Mutating a nanobody against a Pilimelia DUF1918 protein

The target is a DUF1918 domain-containing protein from Pilimelia.

Target sequence: MAAAKVRTVVPAVELRPGDEVRTPSLRWEKVATATRAGRHVRVVTDGTGPDYPWLWVCGHRLTVRRRMTAVPPAVAA

Starting nanobody, numbered sequentially along the chain: EVQLVESGGGVVQPGGSLRLSCVASRILFDFNQMAWYRQTPGNQRDWLATIALEDITEYADSVKGRFTVSRDNAKNTVYLQMNSLRPEDTALYYCRDHVHRYWGQGTLVTVSS

Here is the predicted structure of the unmutated complex.
């Protein structure tokens, strides 16, 4: 029995590797990396490849599907 | 279906300026994230600049400080302002829609000494 993925809304700066994000392309794309660059985040997904990330302001609200754990991992500083 | 049309290319002397335009053909096209690329014969397309929502911009190091990307949503147009042009900037310039993965046909820029 696999843990269910939960839909939630998070700011872009809180994306984690393995999240499935609903992109403007109307696809679920799996996050590979999310890297902060000042006031925005560069998000590489399985839909973009490493050279053409999504760019969102850190507070940009995104719908994600996420496998929930008992204690969510902390966002690295 | 969306067509992207680049324009504004031409011949200019070193040190000159050009402004490229990228117009979407459909009235309901909503720019989200757009980028400019260029290509010389026999080479891959090189990324130059990106403009995203809330006018977030990023630039390749080779053009930072000389090129500026902007947009006018009322005209469904993205611009690339190119200043201090050099012969190595000679290329076919393309815009790209990141959301729908469309490419334009390109506009030629020639910087001749």
């Amino acid at each position: 029995m696999a843990a269910a993925k939960v839909r939630t809304v998070v700011p872009a700066v809180e994306l984690r590797p393995g999240d499935e994000v609903r992109t403007p392309s109307l696809r679920w794309e799996k996050v590979a990396t999310a890297t902060r660059a000042g006031r925005h985040v560069r998000v590489v997904t399985d839909g973009t490849g490493p050279d053409y990330p999504w760019l969102w302001v850190c507070g940009h609200r995104l719908t994600v599907r996420r496998r929930m754990t008992a204690v969510p991992p902390a966002v690295a500083a | 279906e969306v067509q992207l049309v680049e324009s504004g290319g031409g011949v200019v002397q070193p040190g000159g300026s050009l402004r490229l335009s990228c117009v979407a053909s459909r009235i309901l096209f909503d720019f989200n994230q757009m980028a400019w690329y260029r290509q010389t014969p026999g080479n891959q397309r090189d990324w130059l600049a990106t403009i995203a929502l809330e006018d977030i911009t990023e630039y390749a190091d080779s053009v930072k400080g000389r090129f500026t990307v902007s947009r006018d949503n009322a005209k469904n147009t993205v611009y690339l302002q190119m200043n201090s042009l050099r012969p190595e900037d000679t290329a076919l310039y393309y815009c790209r829609d990141h959301v729908h993965r469309y490419w334009g046909q390109g506009t030629l820029v020639t910087v001749s000494s």

Structures and outcomes alike are computed rather than measured, with each effect judged by comparing predicted interfaces.

Variant 1. His98→Trp and Arg101→Tyr, both in CDR3. His98 touches target Thr48, Tyr52 and Trp54 and hydrogen-bonds to the Tyr52 backbone; Arg101 forms a salt bridge with target Glu29 and bonds to the Gly47 backbone. Scored the variant; predicted verdict, highly detrimental. No reliable binding pose emerges. Two aromatic rings may fit poorly at these polar contacts, though either could be responsible.

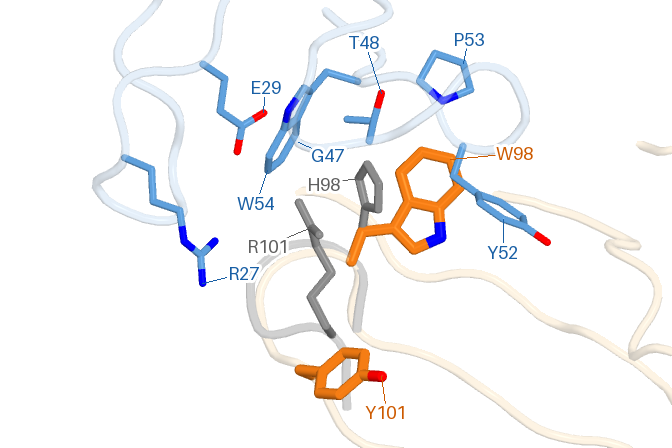
His98→Trp and Arg101→Tyr laid onto the earlier pose, with old side chains gray, new ones orange, and target residues including Glu29, Tyr52 and Trp54 blue. Only one of the repeated predictions is pictured each time, with dashes for its possible hydrogen bonds; the text follows the consensus of the predictions, so the two can differ.

Variant 2. Gln33→Arg in CDR1 and Ala52→Gly in CDR2. Both original residues touch target Leu55, and Gln33 hydrogen-bonds to the target backbone at Pro53 and Leu55. This variant — drop; predicted to bind far worse. The model cannot place it confidently. Arginine may be too long for those bonds, while glycine removes a small nonpolar contact.

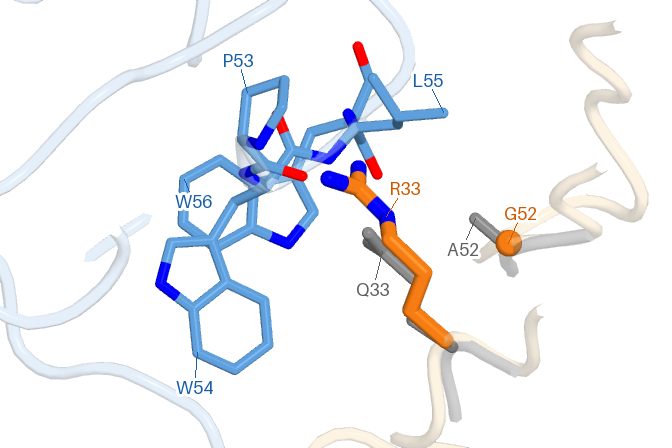
Gln33→Arg and Ala52→Gly laid onto the earlier pose, beside target Pro53 to Trp56.

Variant 3. Ala52→Asp and His98→Phe. Ala52 rests on target Leu55, and His98 lies against target Tyr52 and Trp54. By the model's reckoning, this is a far weaker binder than the running best. Its placement is uncertain. Plausibly a charge suits the leucine surface poorly, and phenylalanine's ring cannot hydrogen-bond as histidine's can.

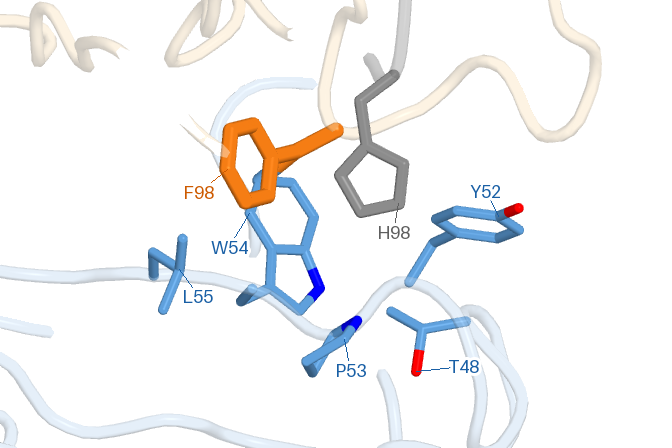
His98→Phe among target Thr48, Tyr52 and Trp54.

Variant 4. Thr50→Val in CDR2, where threonine touches target Leu55. Looked at this mutation today. Predicted call: enhances binding. Val50 keeps that contact and adds target Tyr52, which also gains packing from binder Trp47 and hydrogen bonds from binder Tyr37 and Glu58. Binder Gln33 and His98 lose some packing. Replacing a hydroxyl with a methyl probably gives the tyrosine a better nonpolar seat. Val50 is carried forward in the running best.

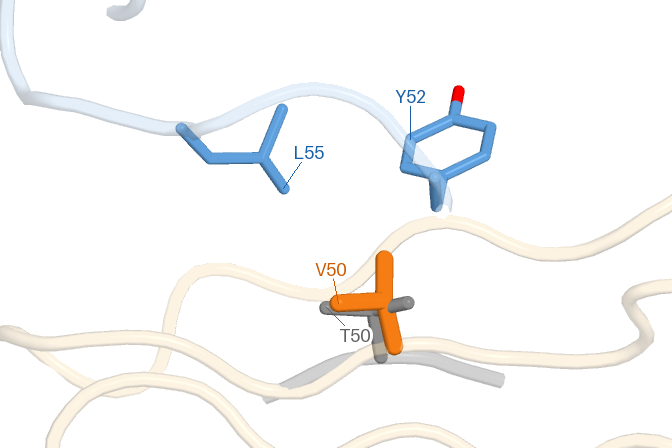
Thr50→Val beside target Tyr52 and Leu55.

Variant 5. Arg96→Leu and Val99→Pro in CDR3. In the running best, Arg96 forms a salt bridge with target Asp51; Val99 touches target Pro24 and Trp54 and makes a backbone hydrogen bond to Ser25. Scored the pair; predicted verdict, detrimental. Pro99 keeps valine's contacts and adds a backbone bond to target Arg27, but Leu96 finds no steady partner, and binder Arg101 loses target Glu29. The missing salt bridges are the likelier cost.

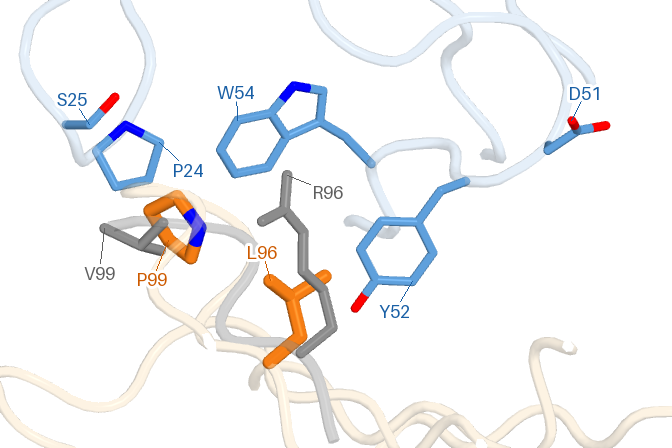
Val99→Pro and Arg96→Leu near target Pro24, Ser25, Asp51 and Trp54.

Variant 6. His98→Asn. Histidine now sits against target Asp51 and Trp54, still bonding to the Tyr52 backbone. The Asn98 variant — no predicted gain or loss to speak of. Asparagine retains the backbone bond and the Trp54 contact, suggesting that a ring is unnecessary here. The running best keeps histidine.

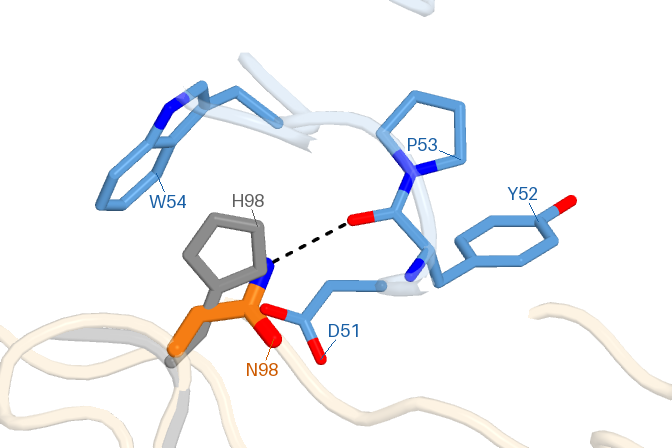
His98→Asn beside target Asp51, Tyr52 and Trp54.

Variant 7. Glu58→Asp in CDR2. Glutamate pairs with target Arg42, hydrogen-bonds to His40 and Tyr52, and touches Leu55. By the model's reckoning, the variant is about as good a binder as the running best. The shorter Asp58 loses target His40 and Leu55 but holds Arg42 and Tyr52, which may be the partners that matter most. Glu58 stays.

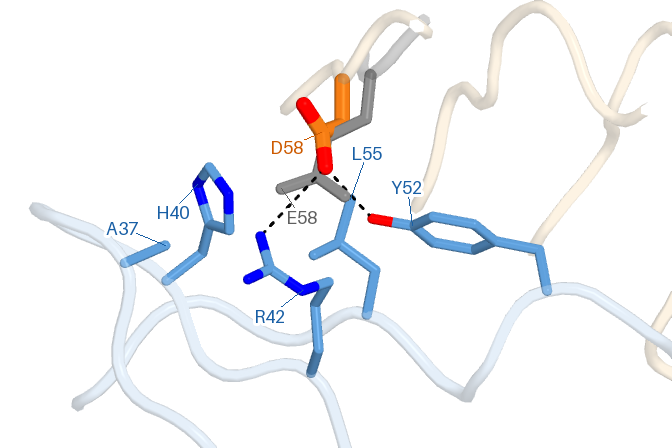
Glu58→Asp among target His40, Arg42, Tyr52 and Leu55.

Variant 8. Leu53→Tyr and Glu58→Thr in CDR2. Leu53 only grazes target His60, whereas Glu58 links target His40, Arg42 and Tyr52. Looked at the pair today. Predicted call: greatly reduces binding. Tyr53 reaches target Trp56, Thr58 keeps only target Leu55, and binder Trp47 and Val50 lose target Tyr52. Removal of the acid is the likelier cause, though it is not isolated.

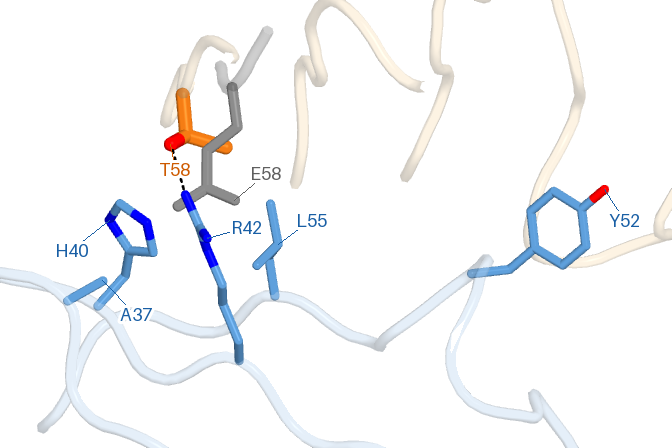
Glu58→Thr with target His40, Arg42, Tyr52 and Leu55.

Variant 9. Ile56→Gly in CDR2 and Arg101→Asn. Ile56 nestles among target His40, Leu55, Trp56 and Val57; Arg101 contacts target Arg27, Glu29 and Gly47. Scored the variant; computed verdict, highly detrimental. No dependable complex is predicted. Glycine presumably leaves a largely hydrophobic patch uncovered, and asparagine cannot form a salt bridge.

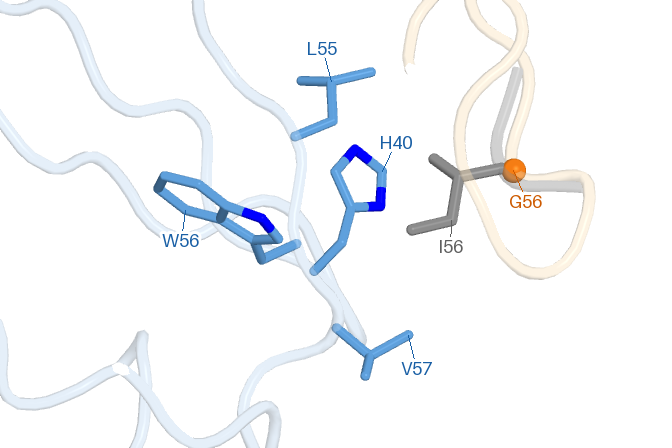
Ile56→Gly laid onto the earlier pose, against target His40, Leu55, Trp56 and Val57.

Variant 10. His98→Met and Arg101→Asp. His98 bonds to the target's Tyr52 backbone, and Arg101 pairs with target Glu29. This variant — drop; expected to bind worse. Met98 touches target Tyr52 without the hydrogen bond, and Asp101 has no lasting contact. An acid might seem suited to nearby target Arg27, but no such pairing appears. Either lost polar interaction could explain the decline.

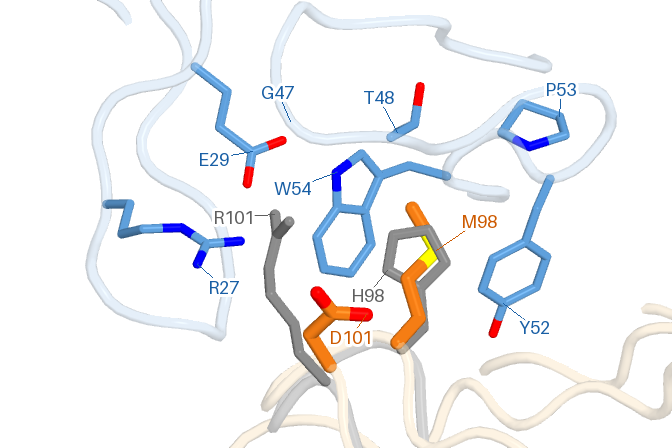
His98→Met and Arg101→Asp near target Arg27, Glu29, Tyr52 and Trp54.

Variant 11. Gln33→Arg and Ile56→Arg. Gln33 bonds to the target backbone on either side of Trp54, and Ile56 covers target His40 and Leu55 to Val57. By the model's reckoning, this is a much weaker binder than the running best. The pose is too uncertain to read contacts from. Long, charged side chains probably fit badly at one or both sites.

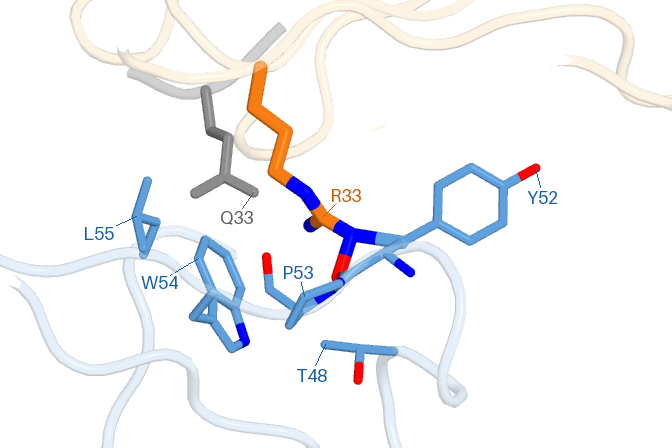
Gln33→Arg beside target Pro53, Trp54 and Leu55.

Variant 12. Gln33→Asn and Ile56→Thr, altering the same backbone contact and hydrophobic patch around target Leu55. Looked at these today. Predicted call: sharply reduces binding. The model finds no convincing arrangement. Although both mutations are modest, asparagine may fall short of the backbone, and threonine offers less nonpolar surface.

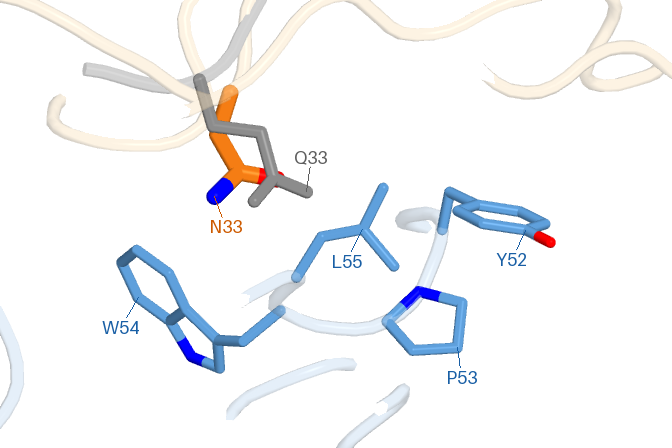
Gln33→Asn laid onto the earlier pose, along target Tyr52 to Leu55.

Variant 13. Leu53→Phe and Glu58→Pro. Leu53 brushes target His60, while Glu58 holds target His40, Arg42 and Tyr52. Scored the pair; predicted verdict, strongly detrimental. Phe53 settles against target His60, but Pro58 touches only target Leu55, and binder Trp47 and Val50 again lose target Tyr52. The resemblance to variant 8 suggests that the acid helps position that tyrosine.

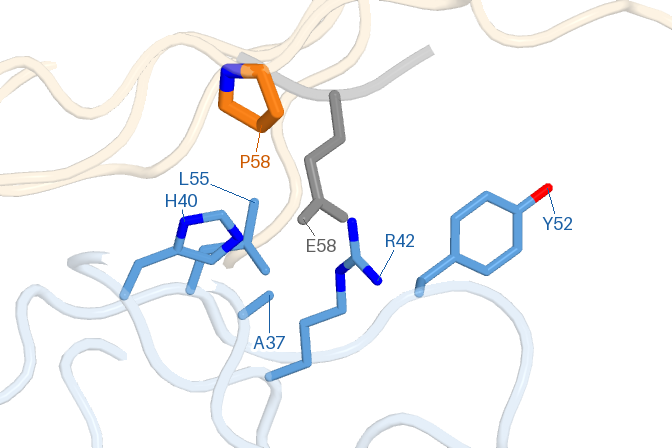
Glu58→Pro among target His40, Arg42, Tyr52 and Leu55.

Variant 14. Ile56→Ala and Glu58→Leu. Both original residues contact target His40 and Leu55, and Glu58 also pairs with target Arg42. This variant — drop; modelled as binding far worse. It has no trustworthy pose. Shrinking the hydrophobic contact while removing the salt bridge probably strips CDR2 of much of its hold.

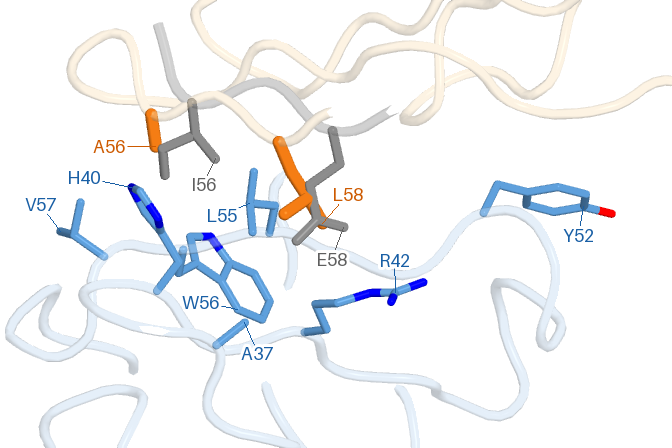
Glu58→Leu and Ile56→Ala near target His40, Arg42, Leu55 and Val57.

Variant 15. Gln33→Ser. Glutamine leans on target Trp54 and bonds to the backbone of Pro53 and Leu55. By the model's reckoning, the variant is a far weaker binder than the running best. Ser33 scarcely reaches target Leu55, and binder Tyr37, Trp47 and Val50 lose contacts with target Tyr52. This single mutation shows that position 33 matters in the predictions, probably because glutamine is long enough to reach the backbone.

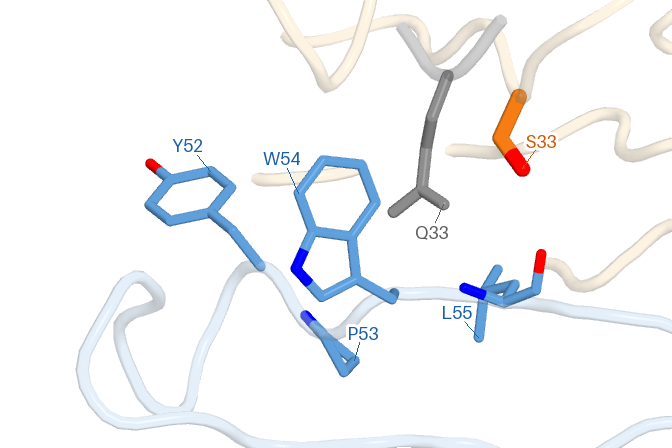
Gln33→Ser beside target Pro53, Trp54 and Leu55.

Variant 16. Asn32→Ser in CDR1 and His98→Gln. Asn32 has no steady contact in the running best; His98 touches target Asp51 and Trp54 and bonds to the Tyr52 backbone. Looked at the pair today. Predicted call: enhances binding. Ser32 just brushes target Pro24, and Gln98 reproduces histidine's contacts. Binder Val99 trades its hydrogen bond to target Ser25 for packing, and binder Tyr37 loses its bond to target Tyr52. These contacts do not explain the gain, and neither mutation can take sole credit. Both join Val50 in the running best.

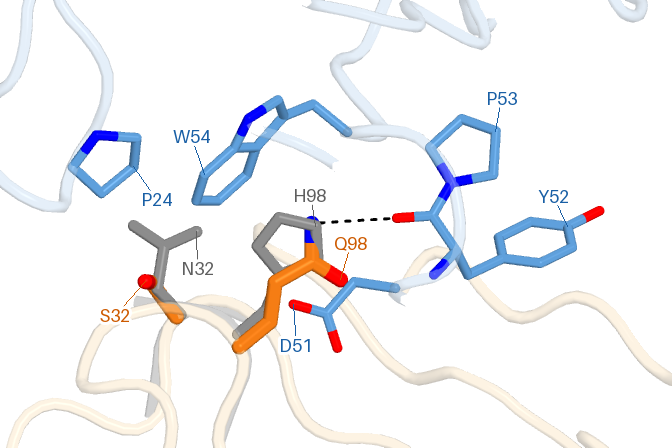
His98→Gln and Asn32→Ser near target Pro24, Asp51, Tyr52 and Trp54.

Variant 17. Arg96→Tyr, where arginine forms a salt bridge with target Asp51. Scored the variant; predicted verdict, detrimental. Tyr96 touches and hydrogen-bonds to that aspartate, while binder Tyr37 loses a bond to the target's Pro50 backbone. A neutral hydrogen bond seems an incomplete substitute for the charge pair.

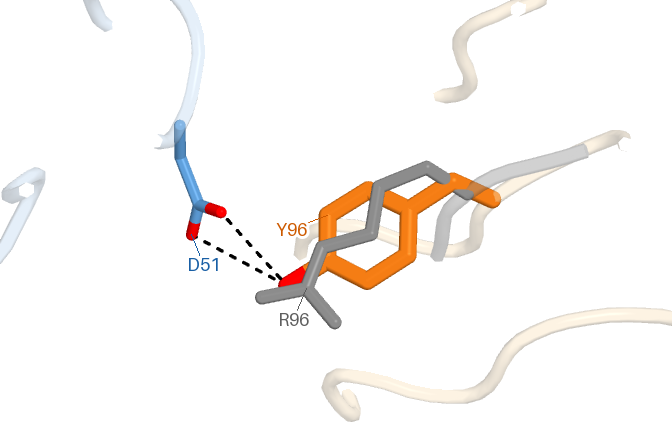
Arg96→Tyr beside target Asp51.

Variant 18. Ile56→Met and Arg96→Val. Ile56 covers target His40 and Leu55 to Val57, and Arg96 pairs with target Asp51. This variant — drop; predicted to bind much worse. Its position on the target is unresolved. Valine cannot supply the charge, and flexible methionine may fit less snugly than branched isoleucine.

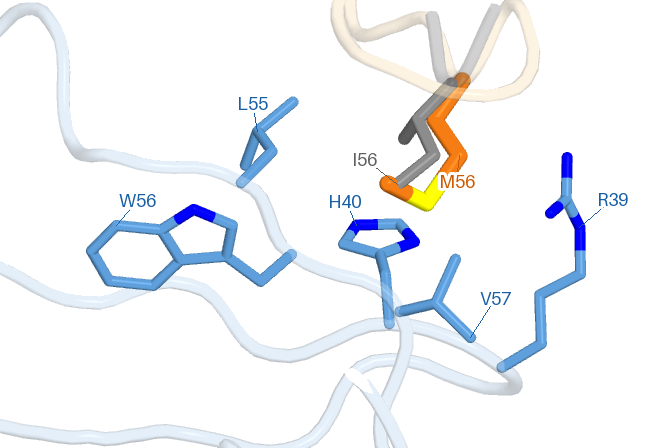
Ile56→Met among target His40, Leu55, Trp56 and Val57.

The best design overall is variant 16, which carries Asn32→Ser, Thr50→Val and His98→Gln. It is predicted to bind better than the start, and its interface is modelled with confidence.

Final sequence: EVQLVESGGGVVQPGGSLRLSCVASRILFDFSQMAWYRQTPGNQRDWLAVIALEDITEYADSVKGRFTVSRDNAKNTVYLQMNSLRPEDTALYYCRDQVHRYWGQGTLVTVSS

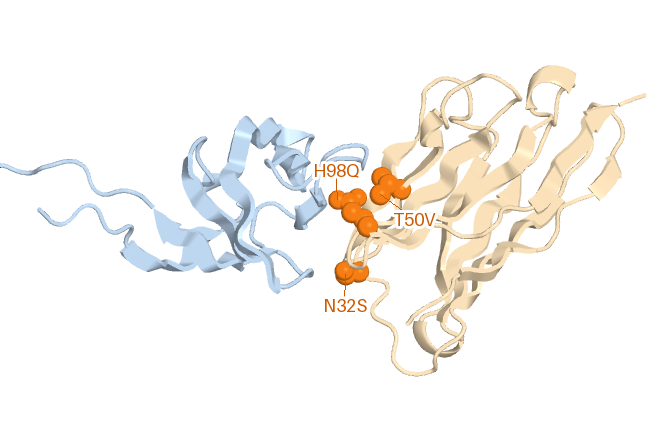
The whole final complex, target pale blue and binder pale orange, with the mutated side chains Ser32, Val50 and Gln98 as orange spheres.

The predictions favor a binder that grips the target from Asp51 to Val57 with hydrogen bonds to the backbone, nonpolar packing and flanking salt bridges. Binder Gln33 supplies a long, neutral amide for the backbone at target Pro53 and Leu55. Valine is preferred to threonine at binder position 50, joining framework Trp47 against target Tyr52. Binder position 58 suits either acid opposite target Arg42, and position 96 suits arginine opposite target Asp51. Position 98 accepts histidine, asparagine or glutamine, each bonding to the target's Tyr52 backbone, with glutamine alongside Ser32 faring best.

Binder Ala52 and Ile56 around target Leu55, and Arg101 by target Gly47, also look worth keeping, although they are only ever mutated in pairs. The predictions argue most directly against shortening Gln33 to serine or replacing Arg96 with tyrosine. They also disfavor combinations that remove the acid at 58, replace Ile56 or put a large hydrophobic side chain at 98.